The target is a phage protein.

Target sequence: MSYDLEILAKIESGDYICIAEPRYSSPTYNLGKMFRVAMDWDFDQGTIYNVADIFENIKRGITELERQPEKYVQYEPANKWGTINDALYVLRSLRDCILEQDIDTKYLYMRW

Starting nanobody, numbered sequentially along the chain: QVQLQESGGGLVQAGGSLRLSCAASGQIDNIPGMGWFRQAPGKEREFVALINRFSGSTYYADSVQGRFTISRDNAETTVYLQMNSLKPEDTAVYYCAAARRDPGPGPEDFDYWGQGTQVTVSS

The two are predicted to dock like this:
């Protein structure tokens, strides 16, 4: 089982449409705890979030995994399928995808 | 669609080495996992090795850890399996596999498969 990261825009009807996917958009659920702790964000799968509200959390996750990887070894799955480096590349890909839209983050949405 | 083409199989004496290659083509830009499975006669297909194409992370079955090395080329379109210290128990058809999503070790997580290449290790 894996996530499906999407960057969304809200249309006039109030519906959301997918406008982009990060290059690394389908990380294993095995990394879920690592993501939440590194980002200090207890996201719910499928919930739509305004990027302006959580972009700092994404950046925090990147900084944590880059600067203190040893802290997150305990969150690697027991079966070893999902690594700190995998998680780091997911968050970098997500950040890059958001920035590539060149749109104020208050108009961008995403879900896990 | 993704196409996978294996090469490099053959007959080798115990203790010897072989290098398998898997060339990927098609819509591979968002494929995180590529790896190898093997199947001996009368047995189920078993996981051998995986490389994450984005992070470079590798994972190996316990039975091959330390003897086999998975790697990728600079363009990330070809994956290699270097098999050293081969044993008769390594005799099998080796299959390249790719997953559209981060896989586990089960073959059910892999969406694309090569045709297989025979490796035979004689004693």
């Amino acid at each position: 089982m894996s996530y499906d990261l999407e960057i969304l825009a809200k249309i006039e009807s109030g519906d959301y449409i997918c406008i982009a996917e990060p290059r690394y958009s389908s990380p294993t659920y095995n990394l879920g705890k690592m993501f939440r702790v590194a980002m200090d964000w207890d996201f719910d799968q499928g919930t739509i979030y305004n990027v302006a509200d959580i972009f700092e959390n994404i950046k925090r996750g990147i900084t944590e995994l880059e600067r203190q990887p040893e802290k997150y070894v305990q969150y690697e799955p027991a079966n070893k399928w999902g690594t700190i480096n995998d998680a780091l590349y997911v968050l970098r890909s997500l950040r890059d995808c958001i920035l590539e839209q060149d749109i104020d983050t208050k108009y961008l949405y995403m879900r896990w | 669609q993704v196409q996978l083409q294996e090469s490099g199989g053959g007959l080798v004496q115990a203790g010897g080495s072989l290098r398998l290659s898997c060339a990927a083509s098609g819509q591979i830009d968002n494929i995180p996992g590529m790896g190898w499975f093997r199947q001996a006669p009368g047995k189920e297909r078993e996981f051998v090795a995986l490389i994450n194409r984005f992070s470079g992370s590798t994972y190996y079955a316990d039975s091959v850890q330390g003897r086999f090395t998975i790697s990728r080329d600079n363009a990330e379109t070809t994956v290699y399996l270097q098999m050293n210290s081969l044993k008769p128990e390594d005799t099998a058809v080796y299959y390249c596999a790719a997953a559209r999503r981060d896989p586990g070790p089960g073959p059910e997580d892999f969406d694309y498969w090569g045709q297989g290449t025979q490796v035979t290790v004689s004693s």

All structures and binding outcomes here are computed predictions, and none comes from an experiment.

The first candidate makes three mutations in the nanobody, L50K/F54K/D102F. In CDR2, L50 rests against the target's W81, and F54 against its R23 and Y24. In CDR3, D102 hydrogen bonds with the target's Y24, S26 and T28 and lies against P27. Predicted binding is far weaker, and the starting design remains the parent sequence. No reliable bound arrangement emerges, so there are no new contacts to read. Putting charges at two hydrophobic contacts and a ring at a polar one could each do harm, but the effects cannot be separated.

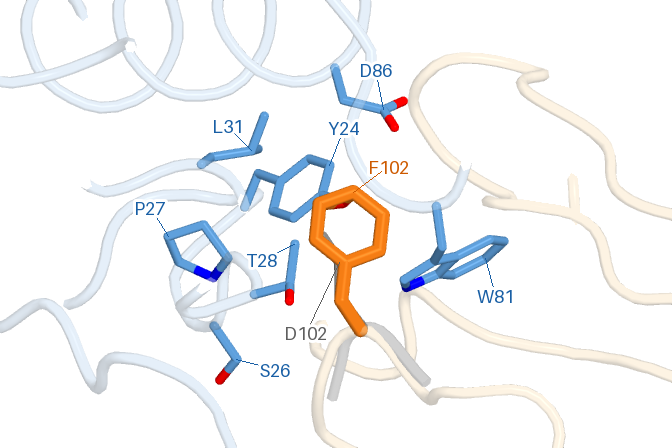
D102F near the target's Y24, S26, P27, T28 and W81, with the old side chain in gray, the new one in orange and target residues in blue. In every panel, a dashed line is a polar contact in that particular model; the discussion ignores those that don't recur across predictions.

S55V changes a CDR2 serine that sits against the target's helical residues N85, D86 and Y89, hydrogen bonding to D86 and, through its backbone, to N85. The mutation is predicted to destabilize the complex greatly. Valine touches the same residues but makes neither bond, and the neighboring S57 loses its bond to the target's T83. A branched, nonpolar side chain is probably a poor substitute for a hydroxyl beside an aspartate.

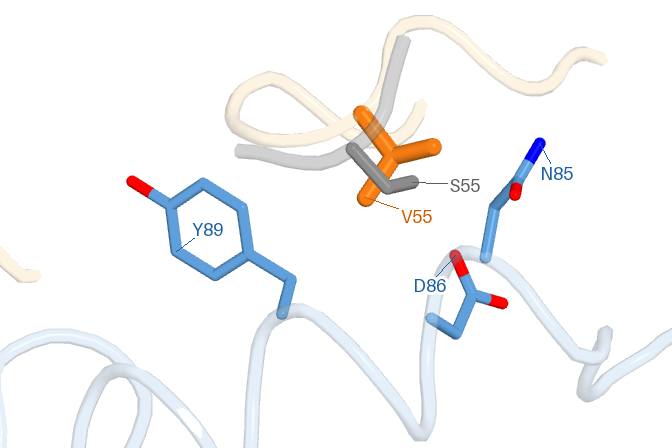
S55V with the target's N85, D86 and Y89.

In CDR1, N30R replaces an asparagine that only grazes the target's R23. Predicted binding is stronger, and this candidate becomes the parent sequence. The arginine lies along R23 and hydrogen bonds to the backbone of the target's E21, while the nanobody's D29 gains a salt bridge with R23. The longer side chain may help by reaching surface that asparagine cannot.

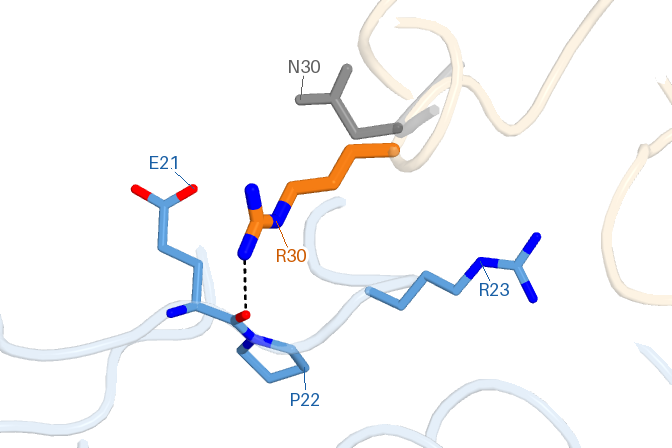
N30R with the target's E21, P22 and R23.

P103D/G106D/E108D places three aspartates in CDR3. Of the old residues, P103 brushes the target's W81, and G106 and E108 make no lasting contact. The candidate is superior by the score, so all three mutations are carried forward. D103 hydrogen bonds to both the side chain and the backbone of the target's S2, and the nanobody's D102 trades its bond to T28 for a backbone bond to W81. D106 and D108 stay off the target. The new hold on S2 is a plausible explanation, though no mutation is tested alone.

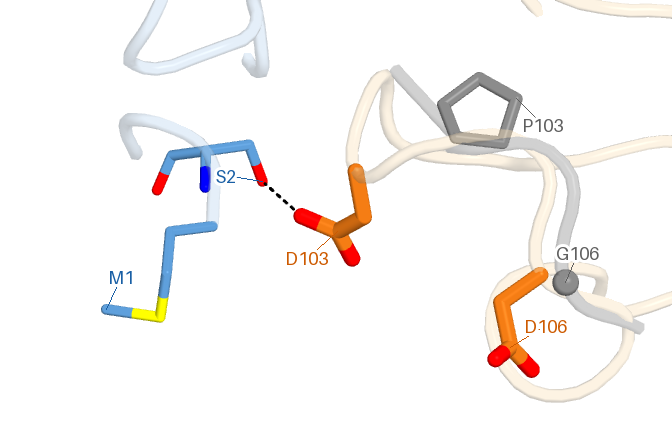
P103D and G106D with the target's M1 and S2.

Also in CDR3, R100Y swaps out an arginine that is only just in touch with the target's S26. Predicted binding is essentially unchanged, and the parent sequence is kept. Tyrosine makes the same faint contact, which suggests that this side chain has little to do at the interface.

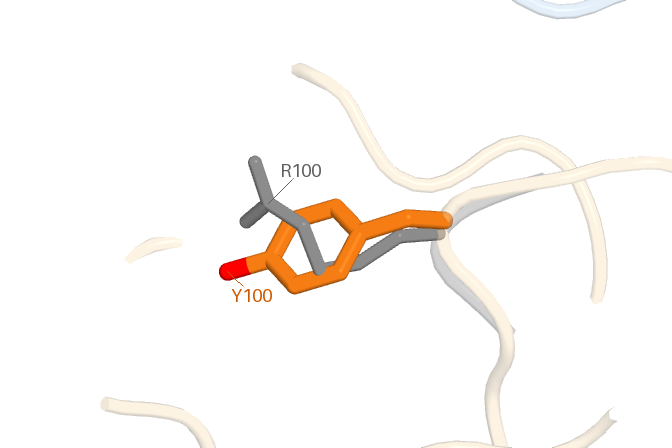
R100Y, with no target residue near enough to be drawn.

D29S/P32S/R100S puts serines at that position and at two in CDR1. In the parent sequence, the backbone of D29 hydrogen bonds to the target's R23, and P32 leans on the target's Y24. By the score, the candidate is about level with the parent sequence, which stays. Neither CDR1 serine keeps a steady contact, and S100 still just reaches the target's S26. The lost contacts appear dispensable, at least in this combination.

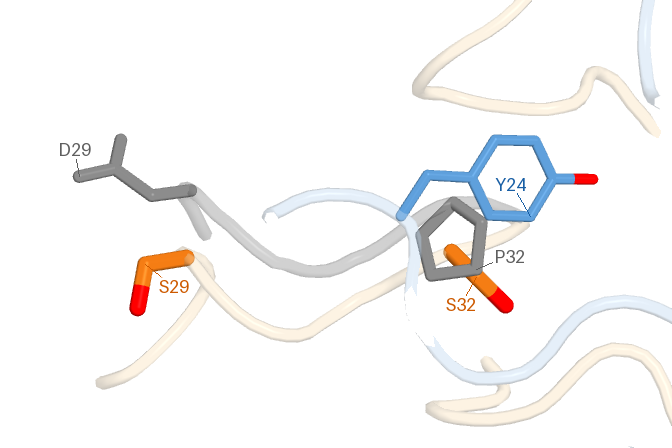
D29S and P32S with the target's Y24.

F54W enlarges the CDR2 ring that now nestles against the target's R23, Y24 and Y89. The result is inferior by the score. Tryptophan touches the same residues, so the contacts do not explain the decline. One possibility is that phenylalanine already fills the space and the larger ring fits less comfortably.

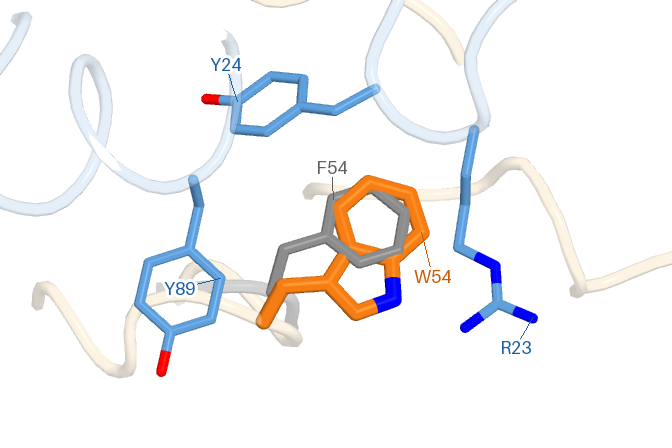
F54W with the target's R23, Y24 and Y89.

R30K shortens the CDR1 arginine, which in the current parent sequence lies along the target's R23 and meets E21 with both a backbone hydrogen bond and a salt bridge. The mutation is predicted to leave the complex about as stable, and arginine is retained. Lysine keeps the hydrogen bond and the packing but not the salt bridge, so that charge pair seems to contribute little.

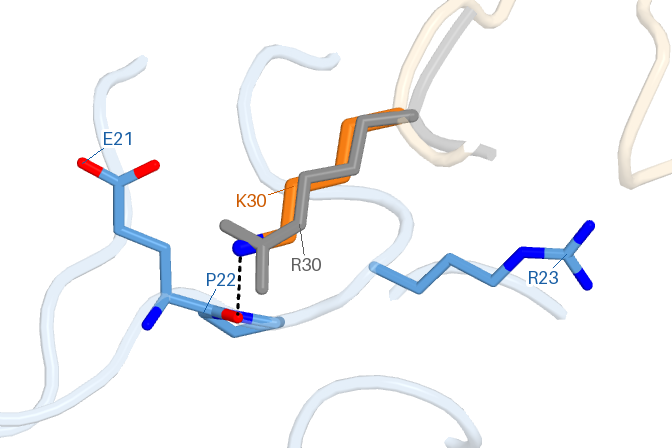
R30K with the target's E21, P22 and R23.

L50V/N52D/G104P alters both CDR2 and CDR3. L50 sits against the target's W81, G104 skims the same ring, and N52 touches and hydrogen bonds to the target's Y24. Predicted binding is much weaker. V50 and P104 both pack against W81, and D52 keeps the bond to Y24, but its negative charge now lies near the target's D86. Repulsion between the aspartates is a reasonable suspect, although the smaller valine or the rigid proline could also be responsible.

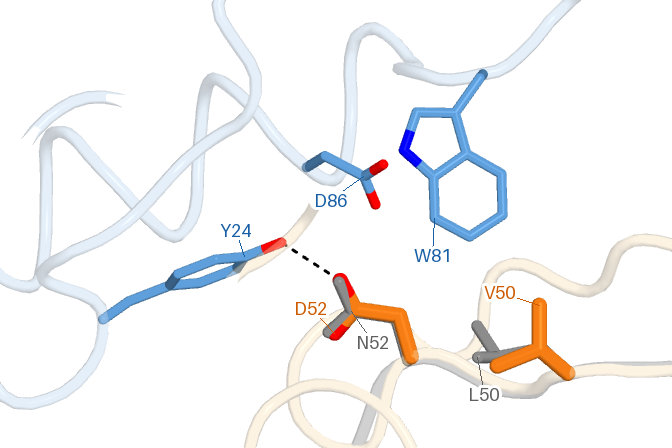
N52D and L50V with the target's Y24, W81 and D86.

S57L replaces the CDR2 serine that hydrogen bonds to the target's T83 and D86. This candidate is markedly inferior by the score. Leucine makes neither bond and settles against the target's N85, while the nanobody's S55 loses its backbone bond to that residue. As at position 55, a larger nonpolar group seems to disrupt a close network of polar contacts.

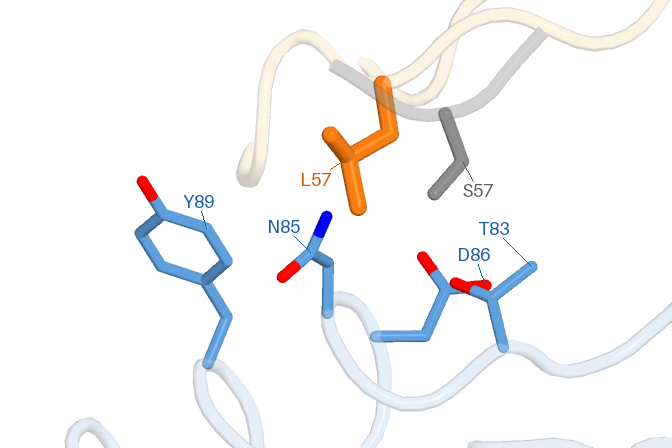
S57L with the target's T83, N85, D86 and Y89.

N52M changes only the asparagine that touches and hydrogen bonds to the target's Y24. A large destabilization of the complex is predicted. Methionine still lies against Y24, but the bond is gone, and the nanobody's D102 also loses its hold on that tyrosine. New contacts with the target's W81 and G82 do not compensate. N52 probably helps organize the hydrogen bonding around Y24, which a longer, nonpolar side chain cannot do.

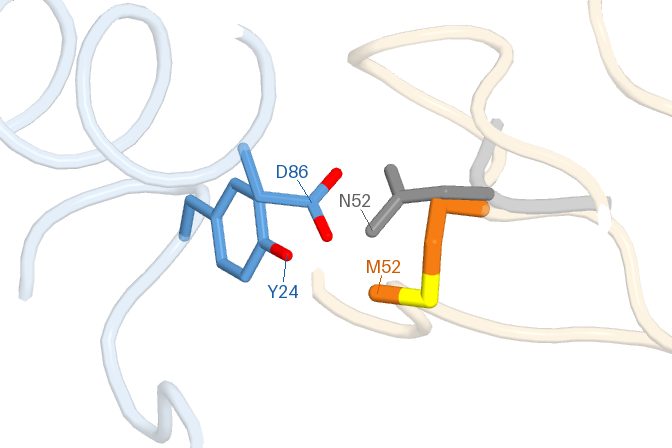
N52M with the target's Y24 and D86.

R30N restores the starting asparagine in place of the arginine that reaches the target's E21 and R23. Predicted binding stays about the same, and the parent sequence keeps R30. Asparagine again makes only a glancing contact with R23. The earlier benefit of arginine therefore looks uncertain: it may matter less now that CDR3 has changed, but the contacts do not settle the question.

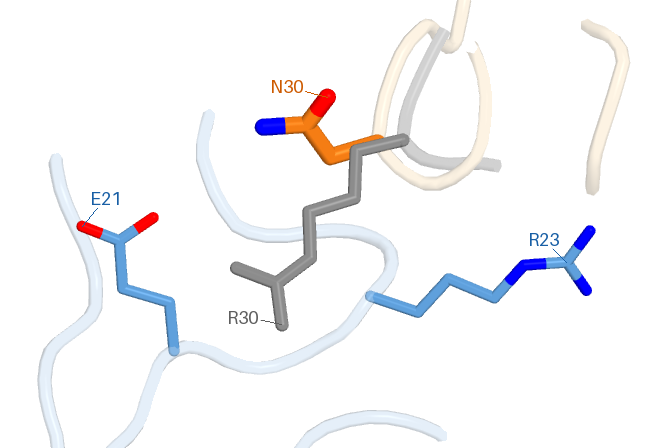
R30N with the target's E21 and R23.

Next door, D29R reverses the charge of a residue whose backbone hydrogen bonds to the target's R23. The candidate is neither superior nor inferior by the score, and is not adopted. R29 preserves the backbone bond and packs against R23, while the nanobody's R30 picks up a hydrogen bond to the target's S25. Charge at position 29 appears unimportant, perhaps because an exposed side chain can adjust to its neighbors.

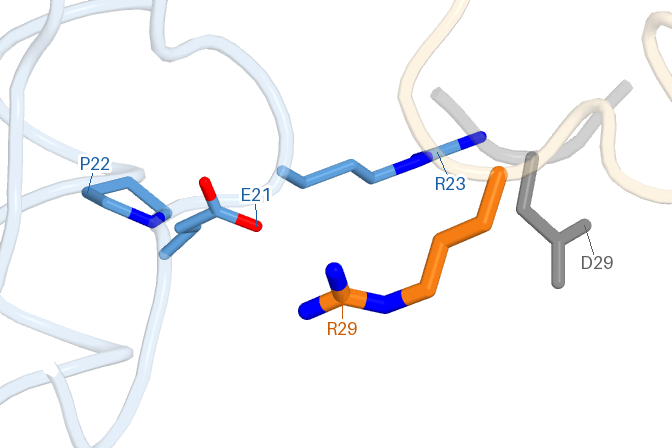
D29R with the target's E21, P22 and R23.

G33T adds a side chain to a CDR1 position with no persistent target contact. The mutation is predicted to stabilize the complex, and it joins the parent sequence. Threonine packs against the target's W81, and the nanobody's D102 shifts its packing from Y24 to W81 while keeping its hydrogen bond to Y24. The likely gain comes from filling empty space beside a large aromatic ring.

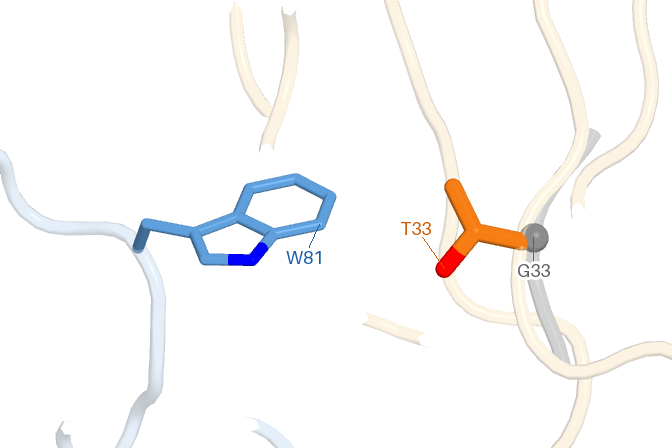
G33T with the target's W81.

R101P removes a CDR3 arginine that forms a salt bridge with the target's D4, hydrogen bonds to S2, S26 and the backbone of Y3, and lies against S26. Predicted binding is weaker. Proline scarcely reaches S2 and S26, and a new salt bridge from the nanobody's R100 to the target's E21 does not make up the difference. The loss probably reflects arginine's reach and hydrogen bond donors, though proline may also constrain the loop.

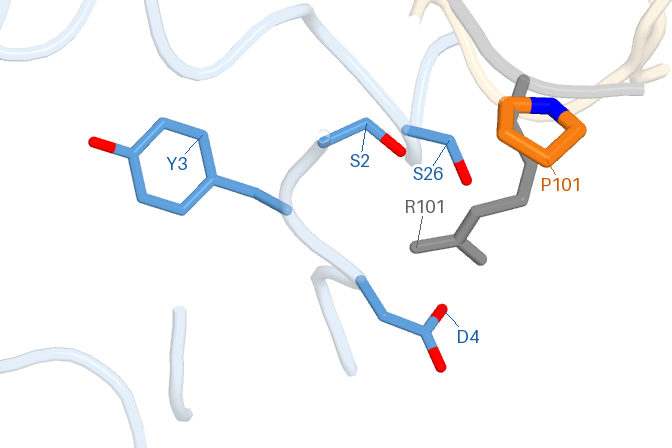
R101P with the target's S2, Y3, D4 and S26.

S55G strips the side chain from the serine that bonds to the target's N85 and D86 and touches Y89. By the score, this candidate is far inferior. Glycine makes only faint contact with those residues, and farther away the nanobody's R30 and E76 lose their contacts with the target's R23. Since valine and glycine both fare badly, avoiding bulk is apparently not enough, and the serine hydroxyl itself is likely to matter.

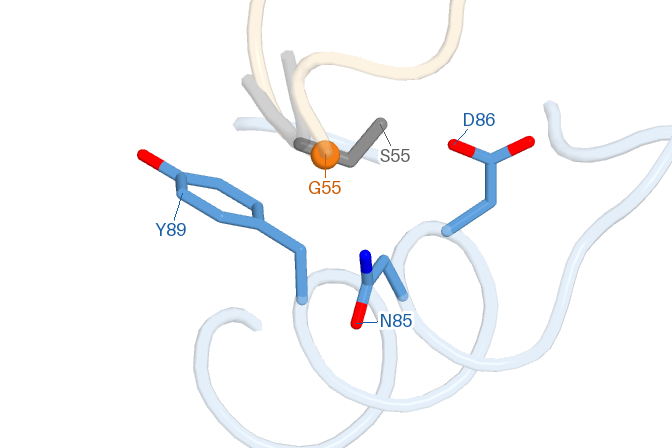
S55G with the target's N85, D86 and Y89.

D29S/R30S/D103L combines changes in CDR1 and CDR3. D29 bonds to the target's R23 through its backbone, R30 contacts E21 and R23, and D103 touches M1 and hydrogen bonds to S2. The combination is predicted to destabilize the complex severely. S29 keeps its backbone bond, S30 hardly touches R23, and L103 packs against M1 and S2 without hydrogen bonding. The nanobody's R101 also loses its bond to the S2 backbone. Because positions 29 and 30 tolerate other changes, D103L is the likeliest cause, but it is not isolated here.

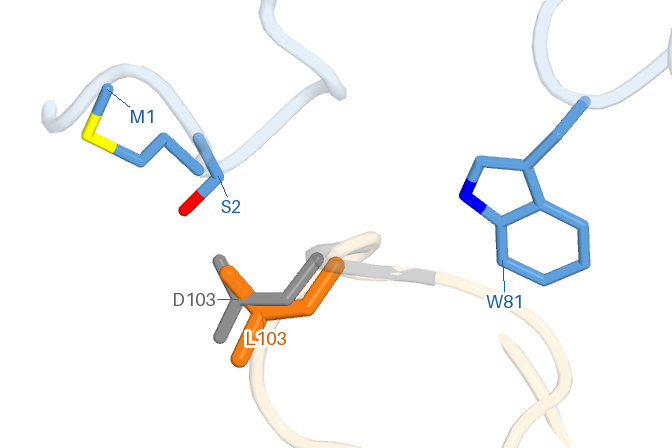
D103L with the target's M1, S2 and W81.

D102N turns a CDR3 carboxylate into an amide of similar shape. The aspartate hydrogen bonds to the target's Y24, makes backbone bonds with S26 and W81, and packs against P27, T28 and W81. Predicted binding is far weaker. Asparagine retains the hydrogen bonds, losing only the packing on W81, while the nanobody's R30 slips off the target's R23. Such small shifts do not readily explain so large a drop. The negative charge may strengthen the bond to Y24 or help hold the loop in shape.

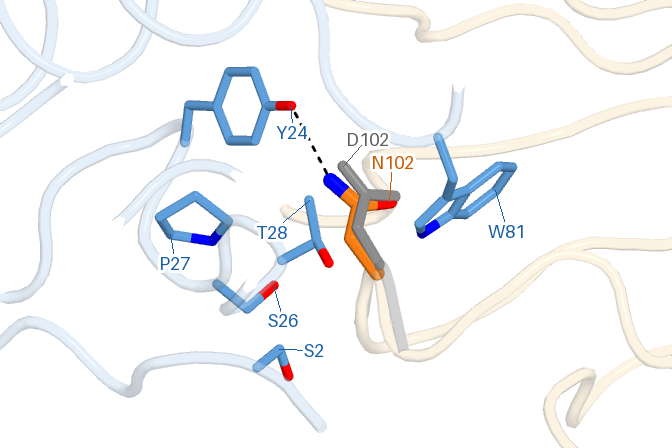
D102N with the target's Y24, S26, P27, T28 and W81.

The best design overall is the G33T candidate, which carries N30R/G33T/P103D/G106D/E108D. Its predicted binding is much stronger than that of the starting nanobody, and its interface is modelled with confidence.

Final sequence: QVQLQESGGGLVQAGGSLRLSCAASGQIDRIPTMGWFRQAPGKEREFVALINRFSGSTYYADSVQGRFTISRDNAETTVYLQMNSLKPEDTAVYYCAAARRDDGPDPDDFDYWGQGTQVTVSS

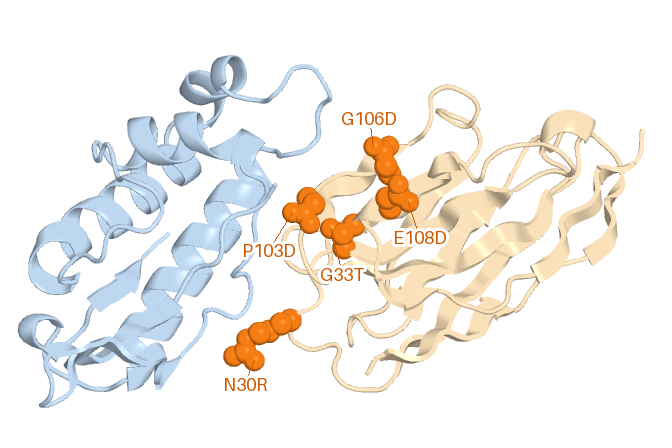
The whole final complex, with the target in pale blue, the nanobody in pale orange and side chains that differ from the start as orange spheres.

For this target, the predictions favor small, precisely placed polar side chains in CDR2. Serines at binder positions 55 and 57 serve the target's T83, N85 and D86, and asparagine at 52 meets its Y24. Nonpolar replacements are very costly at all three, as is glycine at 55. A negative charge at 52, close to the target's D86, is also suspect. At binder position 54, phenylalanine is preferred to the bulkier tryptophan.

In CDR3, the predictions favor arginine at 101, reaching the target's S2, Y3 and D4, and aspartate at 102 beside its Y24, where even asparagine is a poor substitute. Aspartate at 103, bonding to the target's S2, is also supported, though only by candidates with several mutations.

The target's W81 offers a surface for packing, covered by the binder's L50, Y59 and P105, and the predictions favor adding threonine at 33 over leaving a glycine there. Binder positions 29, 30 and 100 are more forgiving, with arginine at 30 helping in only one setting. They leave room for variation, provided the polar contacts with the target's Y24, D86 and N-terminal residues stay intact.